# Tuning a minibinder against a Hirschia PH domain-containing protein

The starting design is a 73-residue helical minibinder that rests its second and third helices against a PH domain-containing protein from Hirschia. The target sequence may represent just one domain of that protein.

Target sequence: MPKADMELDRWLKGLTQIIGEVLWRDWDPMDINEDPTSIDVYDPLVPGILRLLLNDAEPSEVADHLWKLEEEDLKLSVSQADTVDAANMLVNETHIYMDEHPQPNTYK

Starting binder: SELERIIEERMRELERKLRSGELSEAFPDALGYINEVVEEKAREFGLRPEEIREFLKALRLEYFKVVREIKAQ

Modelled complex:
């Protein structure tokens, strides 16, 4: 009976959704979020960011990751202040989520 | 306008390449192609920065729309 596995999966999906929302709402380096059909365009980037956040990455580490995505994958010139702001939001929203929803099967 | 016509032509070509598999759907491949097309046309037609941004946005949205349609099939 995988009830514990279902709880962890649901917990991970919740955090995944939060990360995706921040990327689309607050990061959006391609400037496409005025079109609501684009809400999932950054979803392929979420797993790498999720891994960083689950490993307690510092805001500066998250910002460096986003900066590399902007320059290398998206071929963009973006303000570093905007990138840092998005990284801080990701870390803050993750902390809020983990405070409100303790990871199943662990004491945190 | 002439810019709108150019954008629409490039959107159609982008869709054709994606559906045929000539252009990879992978994020860096498709976006890299879009950047190259816009840069080429910007140089050819002397596009202003705001026109380049409009062009990029249109092609990026078209890419995601087409990929979503392909995955829905």
């Amino acid at each position: 009976m995988p009830k514990a596995d279902m709880e962890l999966d649901r917990w991970l999906k919740g955090l995944t959704q939060i990360i995706g929302e921040v990327l689309w709402r607050d990061w959006d380096p391609m400037d496409i979020n005025e079109d609501p059909t684009s809400i999932d365009v950054y979803d392929p980037l979420v797993p790498g960011i999720l891994r960083l956040l689950l490993n307690d990455a510092e805001p500066s580490e998250v910002a460096d990751h986003l900066w590399k995505l902007e320059e290398e994958d998206l071929k963009l010139s973006v303000s570093q202040a905007d990138t840092v702001d998005a990284a801080n939001m990701l870390v803050n929203e993750t902390h809020i989520y983990m405070d409100e929803h303790p990871q199943p099967n662990t004491y945190k | 306008s002439e810019l709108e016509r150019i954008i629409e032509e490039r959107m159609r070509e982008l869709e054709r390449k994606l559906r045929s598999g000539e252009l990879s759907e992978a994020f860096p491949d498709a976006l890299g192609y879009i950047n190259e097309v816009v840069e080429e046309k910007a140089r050819e037609f002397g596009l202003r920065p705001e026109e380049i941004r409009e062009f990029l946005k249109a092609l990026r949205l078209e890419y995601f729309k087409v990929v979503r349609e392909i995955k829905a099939q």

Every structure and outcome described here comes from computational prediction, not from measurement.

The binder's Phe27, Leu31, Arg60 and Phe64 gather around the target's Met30, while Leu61 lies against the target's Ile32 and Asp35. The binder's Lys57 and Arg68 pair with acidic target side chains, and its Asn35 hydrogen-bonds to the target backbone. Each mutant is built on and compared with the best design so far, called the template.

## 1. Leu61 to Met

Is any binding penalty predicted from Leu61 to Met?

Result: Yes, a large one. Leu61, on the binder's third helix, packs against the target's Ile32 and Asp35, but the mutant has no reliable pose. Methionine is also hydrophobic, so its longer, more flexible shape may be the difficulty. The template stays.

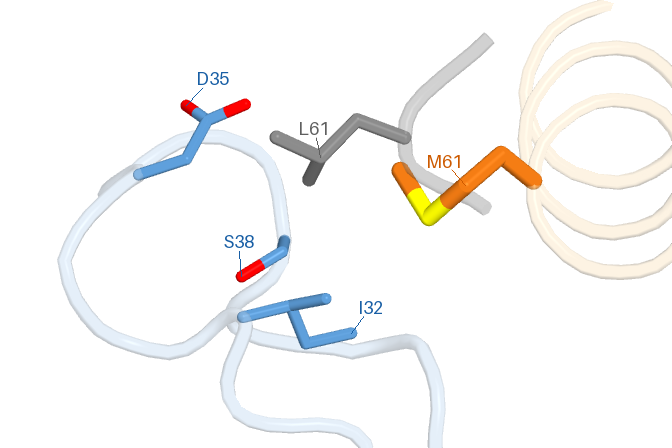
Leu61 to Met near the target's Ile32, Asp35 and Ser38, with the old side chain gray, the new one orange and target residues blue. Here and below, any dashes link polar atoms that lie close in one sampled model; the text follows the consensus of the predictions, so the two can differ.

## 2. Leu61 to Phe

Is Leu61 to Phe expected to harm or help the complex?

Result: It is predicted to be very harmful. Leucine's fit against the target's Ile32 and Asp35 gives way to an uncertain placement. A broad, rigid ring may not suit that space, so leucine remains.

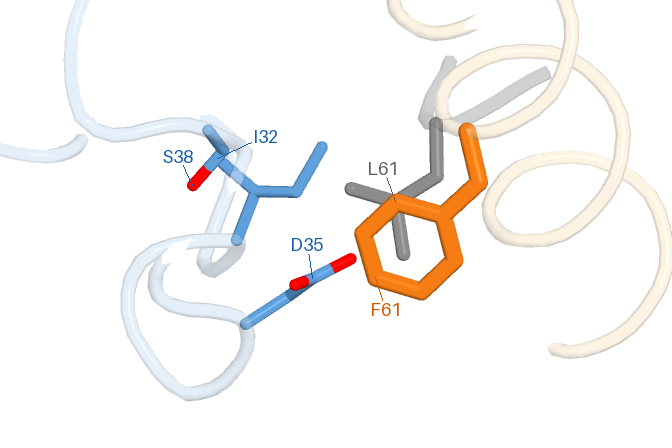
Leu61 to Phe beside the target's Ile32, Asp35 and Ser38.

## 3. Lys57 to Leu, Arg60 to Gln and Arg68 to Gly

How does a mutant with these replacements compare with the template?

Result: It probably underperforms by a wide margin and is dropped. In the template, Lys57 forms salt bridges with the target's Asp31 and Glu34, Arg60 leans on its Met30, and Arg68 pairs with its Asp40. The mutant finds no convincing position. Losing positive charge opposite an acidic surface is a plausible cause, though no single replacement can be blamed.

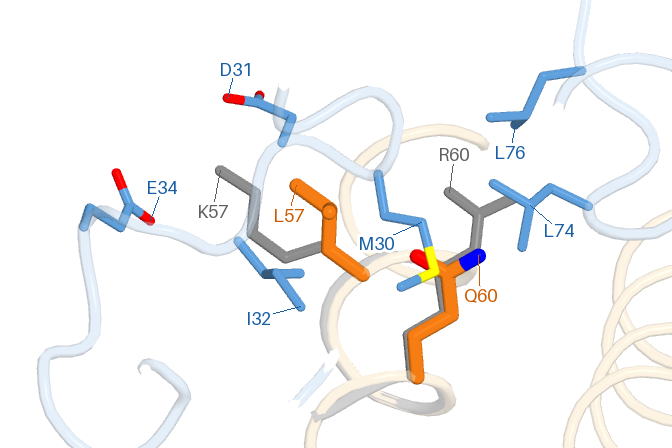
Lys57 to Leu and Arg60 to Gln, overlaid on the template's pose near the target's Met30, Asp31 and Glu34.

## 4. Leu61 to Arg

Does Leu61 to Arg reduce the binder's predicted affinity?

Result: Yes, sharply. Arginine could in principle pair with the target's Asp35, but no dependable complex emerges. Leucine's compact, nonpolar contact with the target's Ile32 seems to matter more than matching the nearby charge, and it is retained.

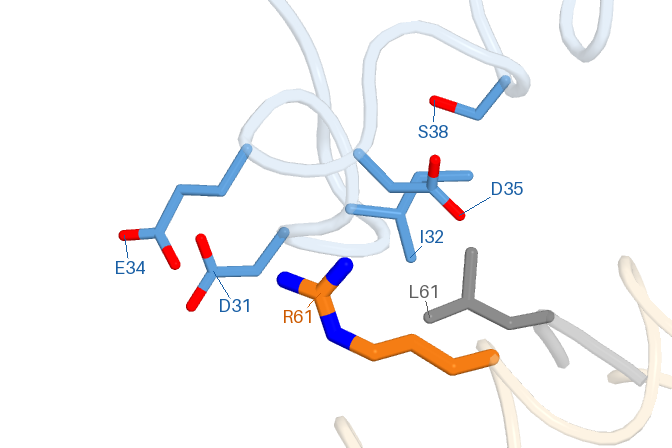
Leu61 to Arg among the target's Asp31, Ile32, Glu34 and Asp35.

## 5. Asn35 to Val and Leu61 to Ile

After these replacements, is the binder expected to attach better than before?

Result: No, it is predicted to attach far less well, and both are discarded. Valine cannot make the hydrogen bond from Asn35, on the second helix, to the backbone of the target's Leu74. Isoleucine keeps leucine's size but branches closer to the backbone, which may alter packing on the target's Ile32. Either could explain why the mutant's placement is unresolved.

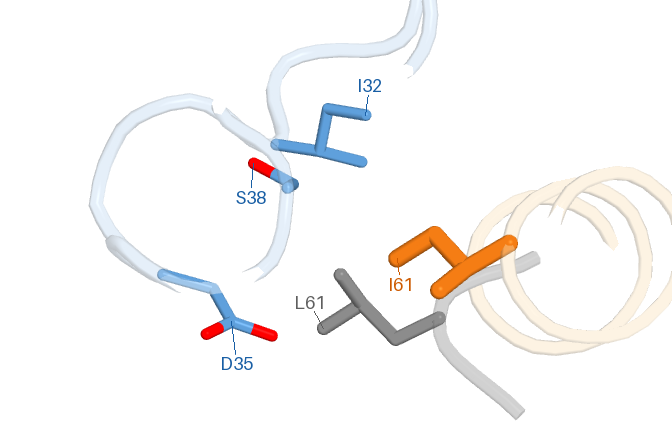
Leu61 to Ile next to the target's Ile32, Asp35 and Ser38.

## 6. Asn35 to Tyr, Arg60 to Gln and Arg68 to Asn

Do these replacements carry a predicted binding penalty?

Result: Yes, a heavy one, with no trustworthy pose. A bulky ring takes the place of the small amide that bonds to the target's Leu74 backbone. Shorter, neutral side chains replace the arginines that reach its Met30 and Asp40, ruling out the salt bridge to the latter. Their separate effects are unknown, and the template stands.

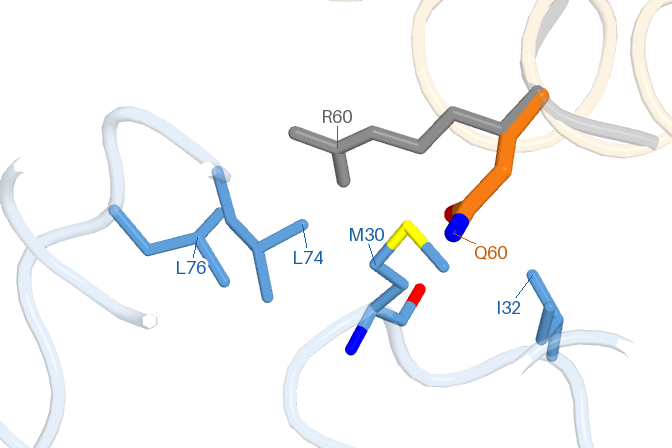
Arg60 to Gln, overlaid on the template's pose near the target's Met30, Ile32 and Leu74.

## 7. Phe27 to Trp, Asn35 to Met and Phe64 to Trp

Are these replacements harmful or helpful to the modelled complex?

Result: Very harmful, so none is kept. Phe27 sits against the target's Met30, Leu45 and Leu74, and Phe64 against its Met30, Ile32 and Val41. Enlarging both rings may crowd this hydrophobic patch, while methionine gives up Asn35's hydrogen bond. The mutant docks too uncertainly to tell these explanations apart.

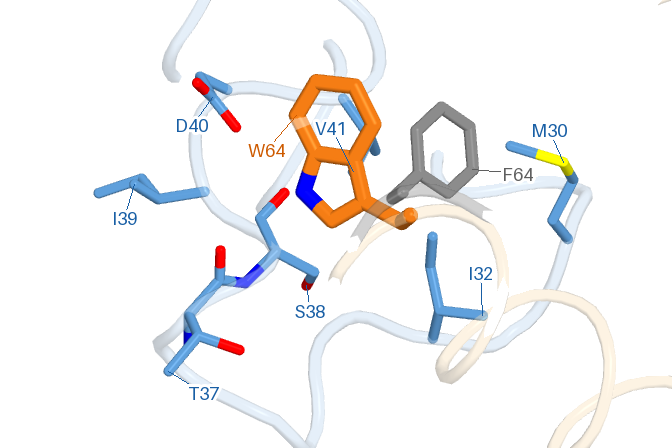
Phe64 to Trp, overlaid on the template's pose near the target's Met30, Ile32, Asp40 and Val41.

## 8. Leu61 to Arg and Arg68 to Lys

How does this pair of replacements fare against the template?

Result: It probably underperforms, and is set aside. Lysine preserves the positive charge facing the target's Asp40, but Leu61's packing on the target's Ile32 and Asp35 is disturbed again, and no clear pose appears. Arginine at 61 is unfavorable by itself, making it the likelier cause.

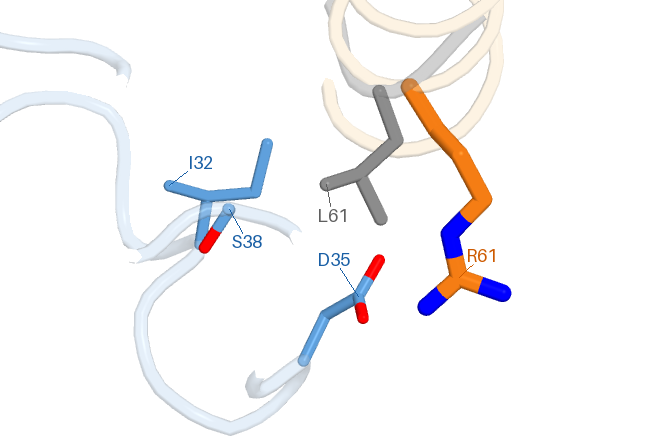
Leu61 to Arg alongside the target's Ile32, Asp35 and Ser38.

## 9. Phe27 to Trp, Asn35 to Asp and Arg68 to Asn

Do these replacements lower the predicted affinity?

Result: Yes, greatly, and the template is unchanged. Tryptophan adds bulk where Phe27 meets the target's Leu45 and Leu74. Aspartate brings negative charge toward an acidic target, and asparagine cannot maintain Arg68's salt bridge to the target's Asp40. Any of these might leave the binder without a settled position.

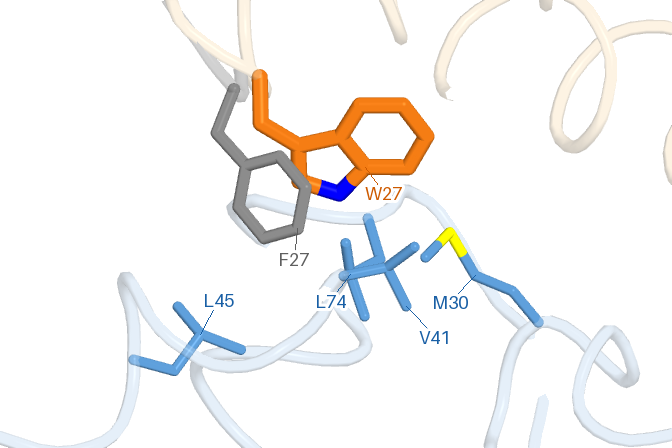
Phe27 to Trp, overlaid on the template's pose near the target's Met30, Val41, Leu45 and Leu74.

## 10. Phe27 to Met

Can you say whether the binder is predicted to attach better after Phe27 to Met?

Result: Yes, much better. Phenylalanine touches the target's Met30, Leu45 and Leu74, whereas methionine touches its Pro44 and Leu74. The binder's neighboring Pro28 also comes to rest on the target's Asp73. A slimmer, flexible hydrophobic side chain may let this end of the second helix seat more comfortably. This mutant becomes the template.

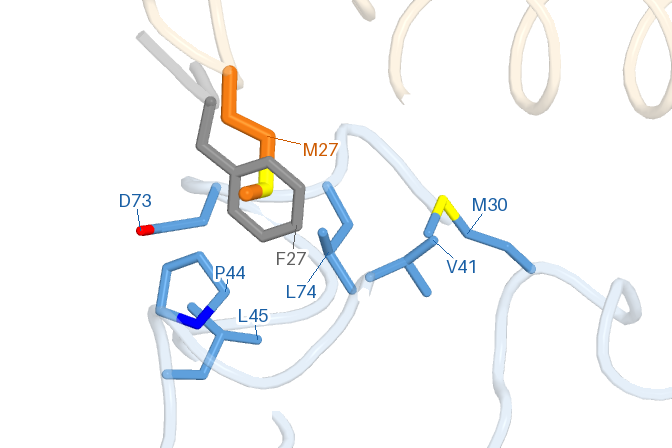
Phe27 to Met with the target's Met30, Pro44, Leu45, Asp73 and Leu74.

## 11. Pro28 to Gly and Arg60 to Asn

Is a binding penalty expected from these replacements?

Result: Yes, a severe one, and the template stays. Glycine removes the proline ring that meets the target's Asp73 and may loosen the helix. Asparagine is much shorter than the arginine lying on the target's Met30. With no credible pose, neither effect can be singled out.

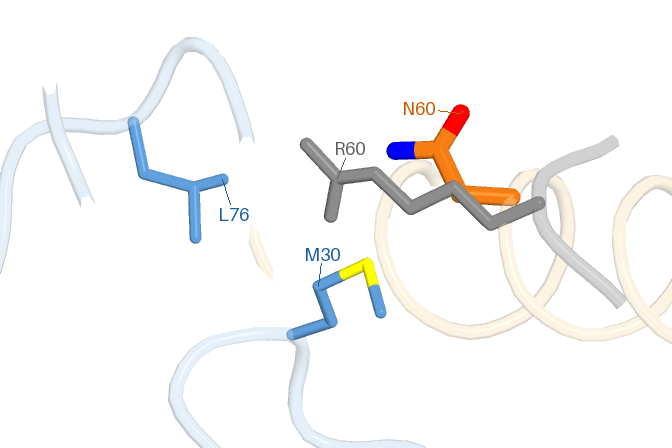
Arg60 to Asn, overlaid on the template's pose near the target's Met30 and Leu76.

## 12. Met27 to Ala and Phe64 to His

Are these replacements predicted to hurt or help the complex?

Result: They hurt it badly, and the pair is rejected. Alanine likely falls short of the target's Pro44 and Leu74, which Met27 reaches. Histidine puts a more polar ring where Phe64 meets the target's Met30, Ile32 and Val41. The placement becomes uncertain, but this mutant cannot show which change is responsible.

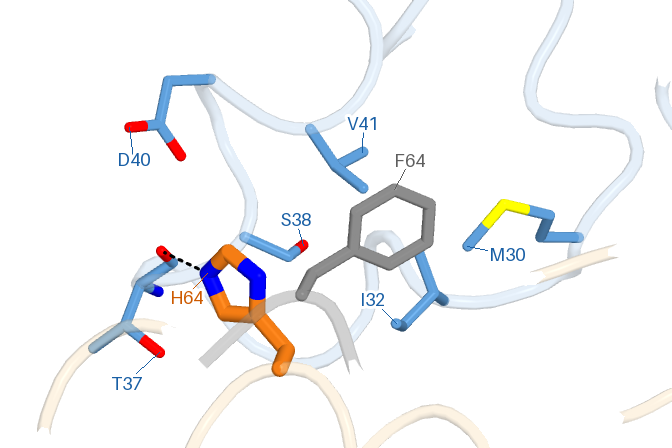
Phe64 to His near the target's Met30, Ile32, Asp40 and Val41.

## 13. Arg60 to Gln and Leu61 to Trp

How does this double mutant measure up to the template?

Result: It probably falls far short, so the template holds. The original residues cover the target's Met30, Ile32 and Asp35, while the mutant lacks a well-defined pose. Tryptophan may fit poorly at 61, as phenylalanine seems to, although glutamine's shorter reach and lack of charge could contribute.

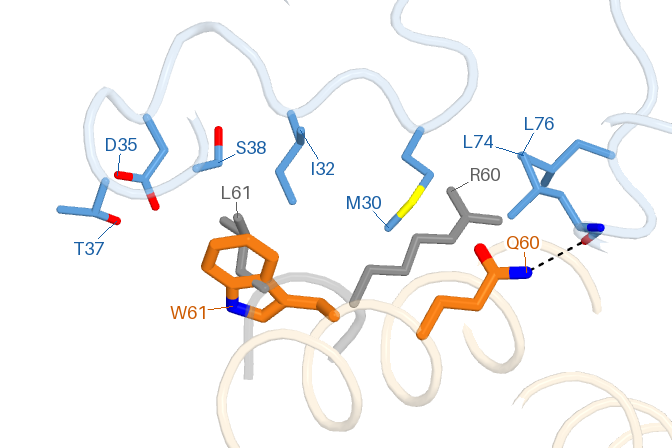
Arg60 to Gln and Leu61 to Trp facing the target's Met30, Ile32 and Asp35.

## 14. Phe64 to His and Arg68 to Lys

Do these replacements reduce the predicted affinity?

Result: No, they raise it. His64 gives up phenylalanine's contacts with the target's Met30 and Ile32, keeps Val41, and both packs against and hydrogen-bonds to Asp40. Lys68 retains the salt bridge to that aspartate, though not arginine's bond to the target's Thr37 backbone. Elsewhere, the binder's Met27 gains the target's Leu45, and Arg60 bonds to the backbone of the target's Met30.

A polar ring may suit this border between hydrophobic and acidic surface, though the credit belongs to the pair. The result also points to Ala27 as the likelier problem in mutant 12. Both replacements enter the template.

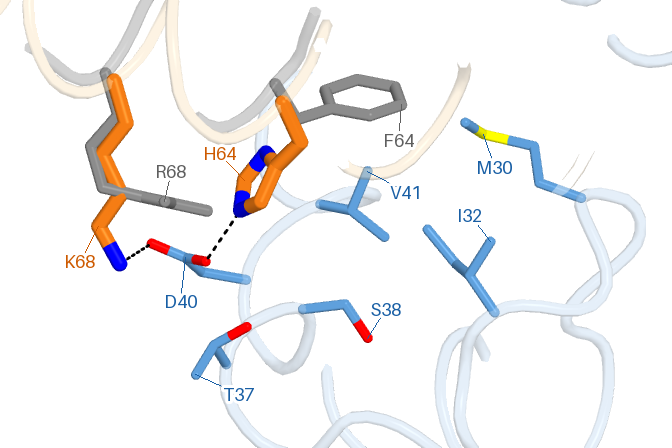
Phe64 to His and Arg68 to Lys around the target's Thr37, Ser38, Asp40 and Val41.

## 15. Ala26 to Glu, Arg48 to Ser and Tyr63 to Trp

With these replacements, is the binder expected to attach better?

Result: Yes, better attachment is predicted. Binder positions 26 and 48 lie in loops and make no lasting target contact before or after. Tyr63, on the third helix, makes none either, but the larger Trp63 reaches the target's Met30. Added cover for that methionine is a reasonable explanation, although the loop changes may act indirectly. All three are carried forward.

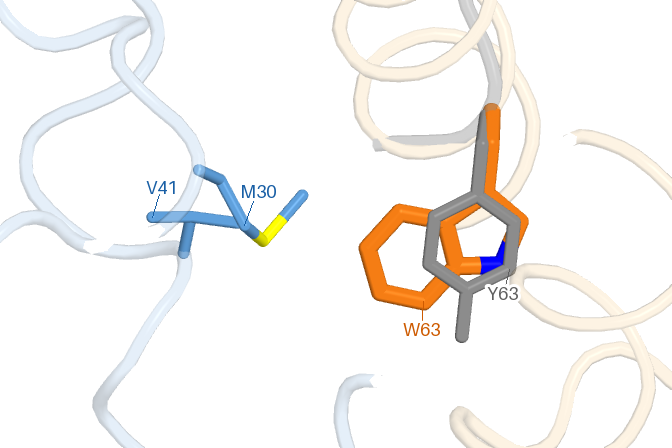
Tyr63 to Trp near the target's Met30 and Val41.

## 16. Met27 to His

Does Met27 to His bring a predicted binding penalty?

Result: Yes, a large one. Met27 now nestles against the target's Leu45 and Leu74, whereas the histidine mutant cannot be placed with confidence. A rigid, polar ring is probably a poor partner for these leucines, so methionine stays.

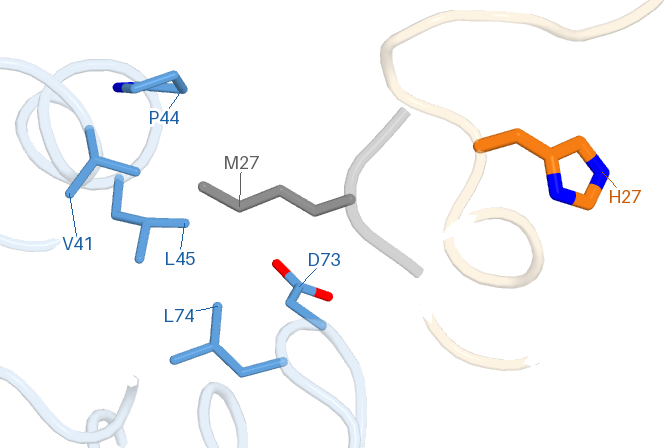
Met27 to His, overlaid on the template's pose near the target's Pro44, Leu45 and Leu74.

## 17. Leu31 to Val

Is Leu31 to Val harmful or helpful to the modelled complex?

Result: Harmful. Leu31, on the second helix, spans the target's Met30 and Leu74, but the shorter valine reaches only Leu74. The binder's Trp63 also shifts from the target's Met30 to its Val41. Leaving Met30 less covered probably explains the decline, and leucine is kept.

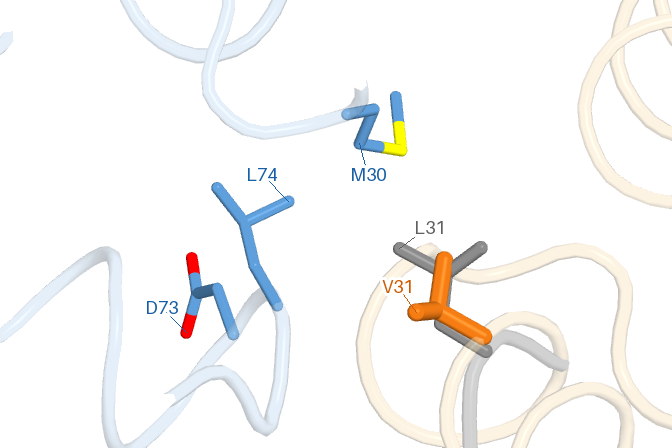
Leu31 to Val beside the target's Met30, Asp73 and Leu74.

## 18. Lys57 to Tyr and Leu61 to Asn

How does a mutant with these replacements compare with the template?

Result: It probably performs far worse and is not adopted. Tyrosine cannot form Lys57's salt bridges with the target's Asp31 and Glu34, and asparagine puts a polar amide where Leu61 meets the target's Ile32. Either loss might account for the absence of a reliable pose.

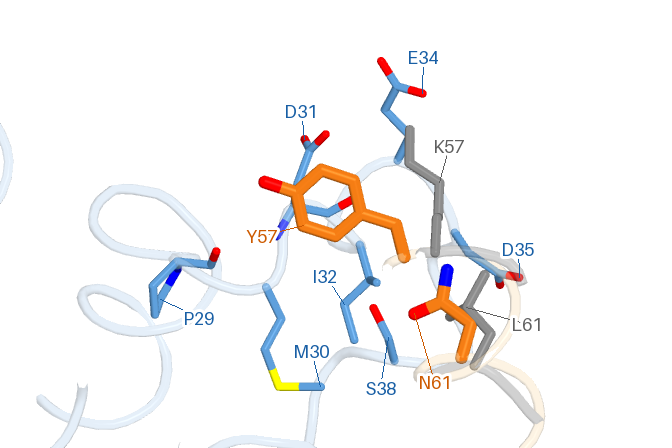
Lys57 to Tyr and Leu61 to Asn, overlaid on the template's pose near the target's Asp31, Ile32, Glu34 and Asp35.

## The best design

Mutant 15 is the best overall, with a confidently modelled interface and far better predicted binding than the starting design. It carries Ala26 to Glu, Phe27 to Met, Arg48 to Ser, Tyr63 to Trp, Phe64 to His and Arg68 to Lys.

Final binder: SELERIIEERMRELERKLRSGELSEEMPDALGYINEVVEEKAREFGLSPEEIREFLKALRLEWHKVVKEIKAQ

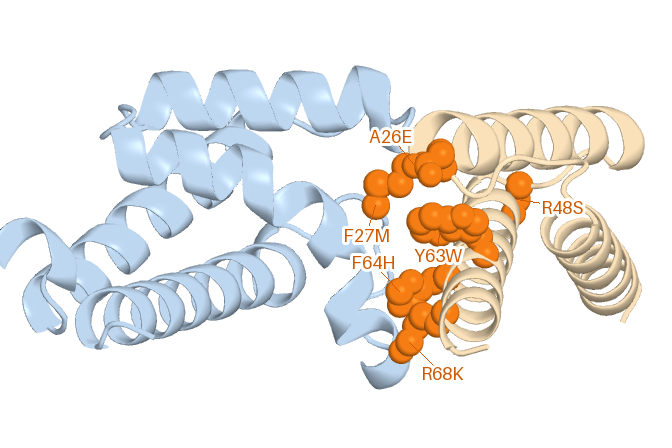
The whole final complex, with the target pale blue, the binder pale orange and side chains that differ from the start as orange spheres.

## What this target wants from a binder

The predictions favor well-fitted hydrophobic side chains at the center. Binder position 27 does best with flexible methionine against the target's Leu45 and Leu74, and position 61 with leucine against its Ile32 and Asp35. The target's Met30 appears to reward cover from the binder's Leu31, Arg60 and Trp63.

Around that center, they favor positive and polar groups. The binder's Lys57 pairs with the target's Asp31 and Glu34, and His64 and Lys68 together engage its Asp40. The binder's Pro28 rests on the target's Asp73, and Asn35 ends up bonded to the backbone of the target's Lys75. These positions change only in combinations, so their individual needs are less certain.

The clearest things to avoid are methionine, phenylalanine or arginine at 61, histidine at 27 and valine at 31. Every mutant that removes the positive charge at 57, 60 or 68 is also predicted to bind much more weakly, though always alongside other replacements.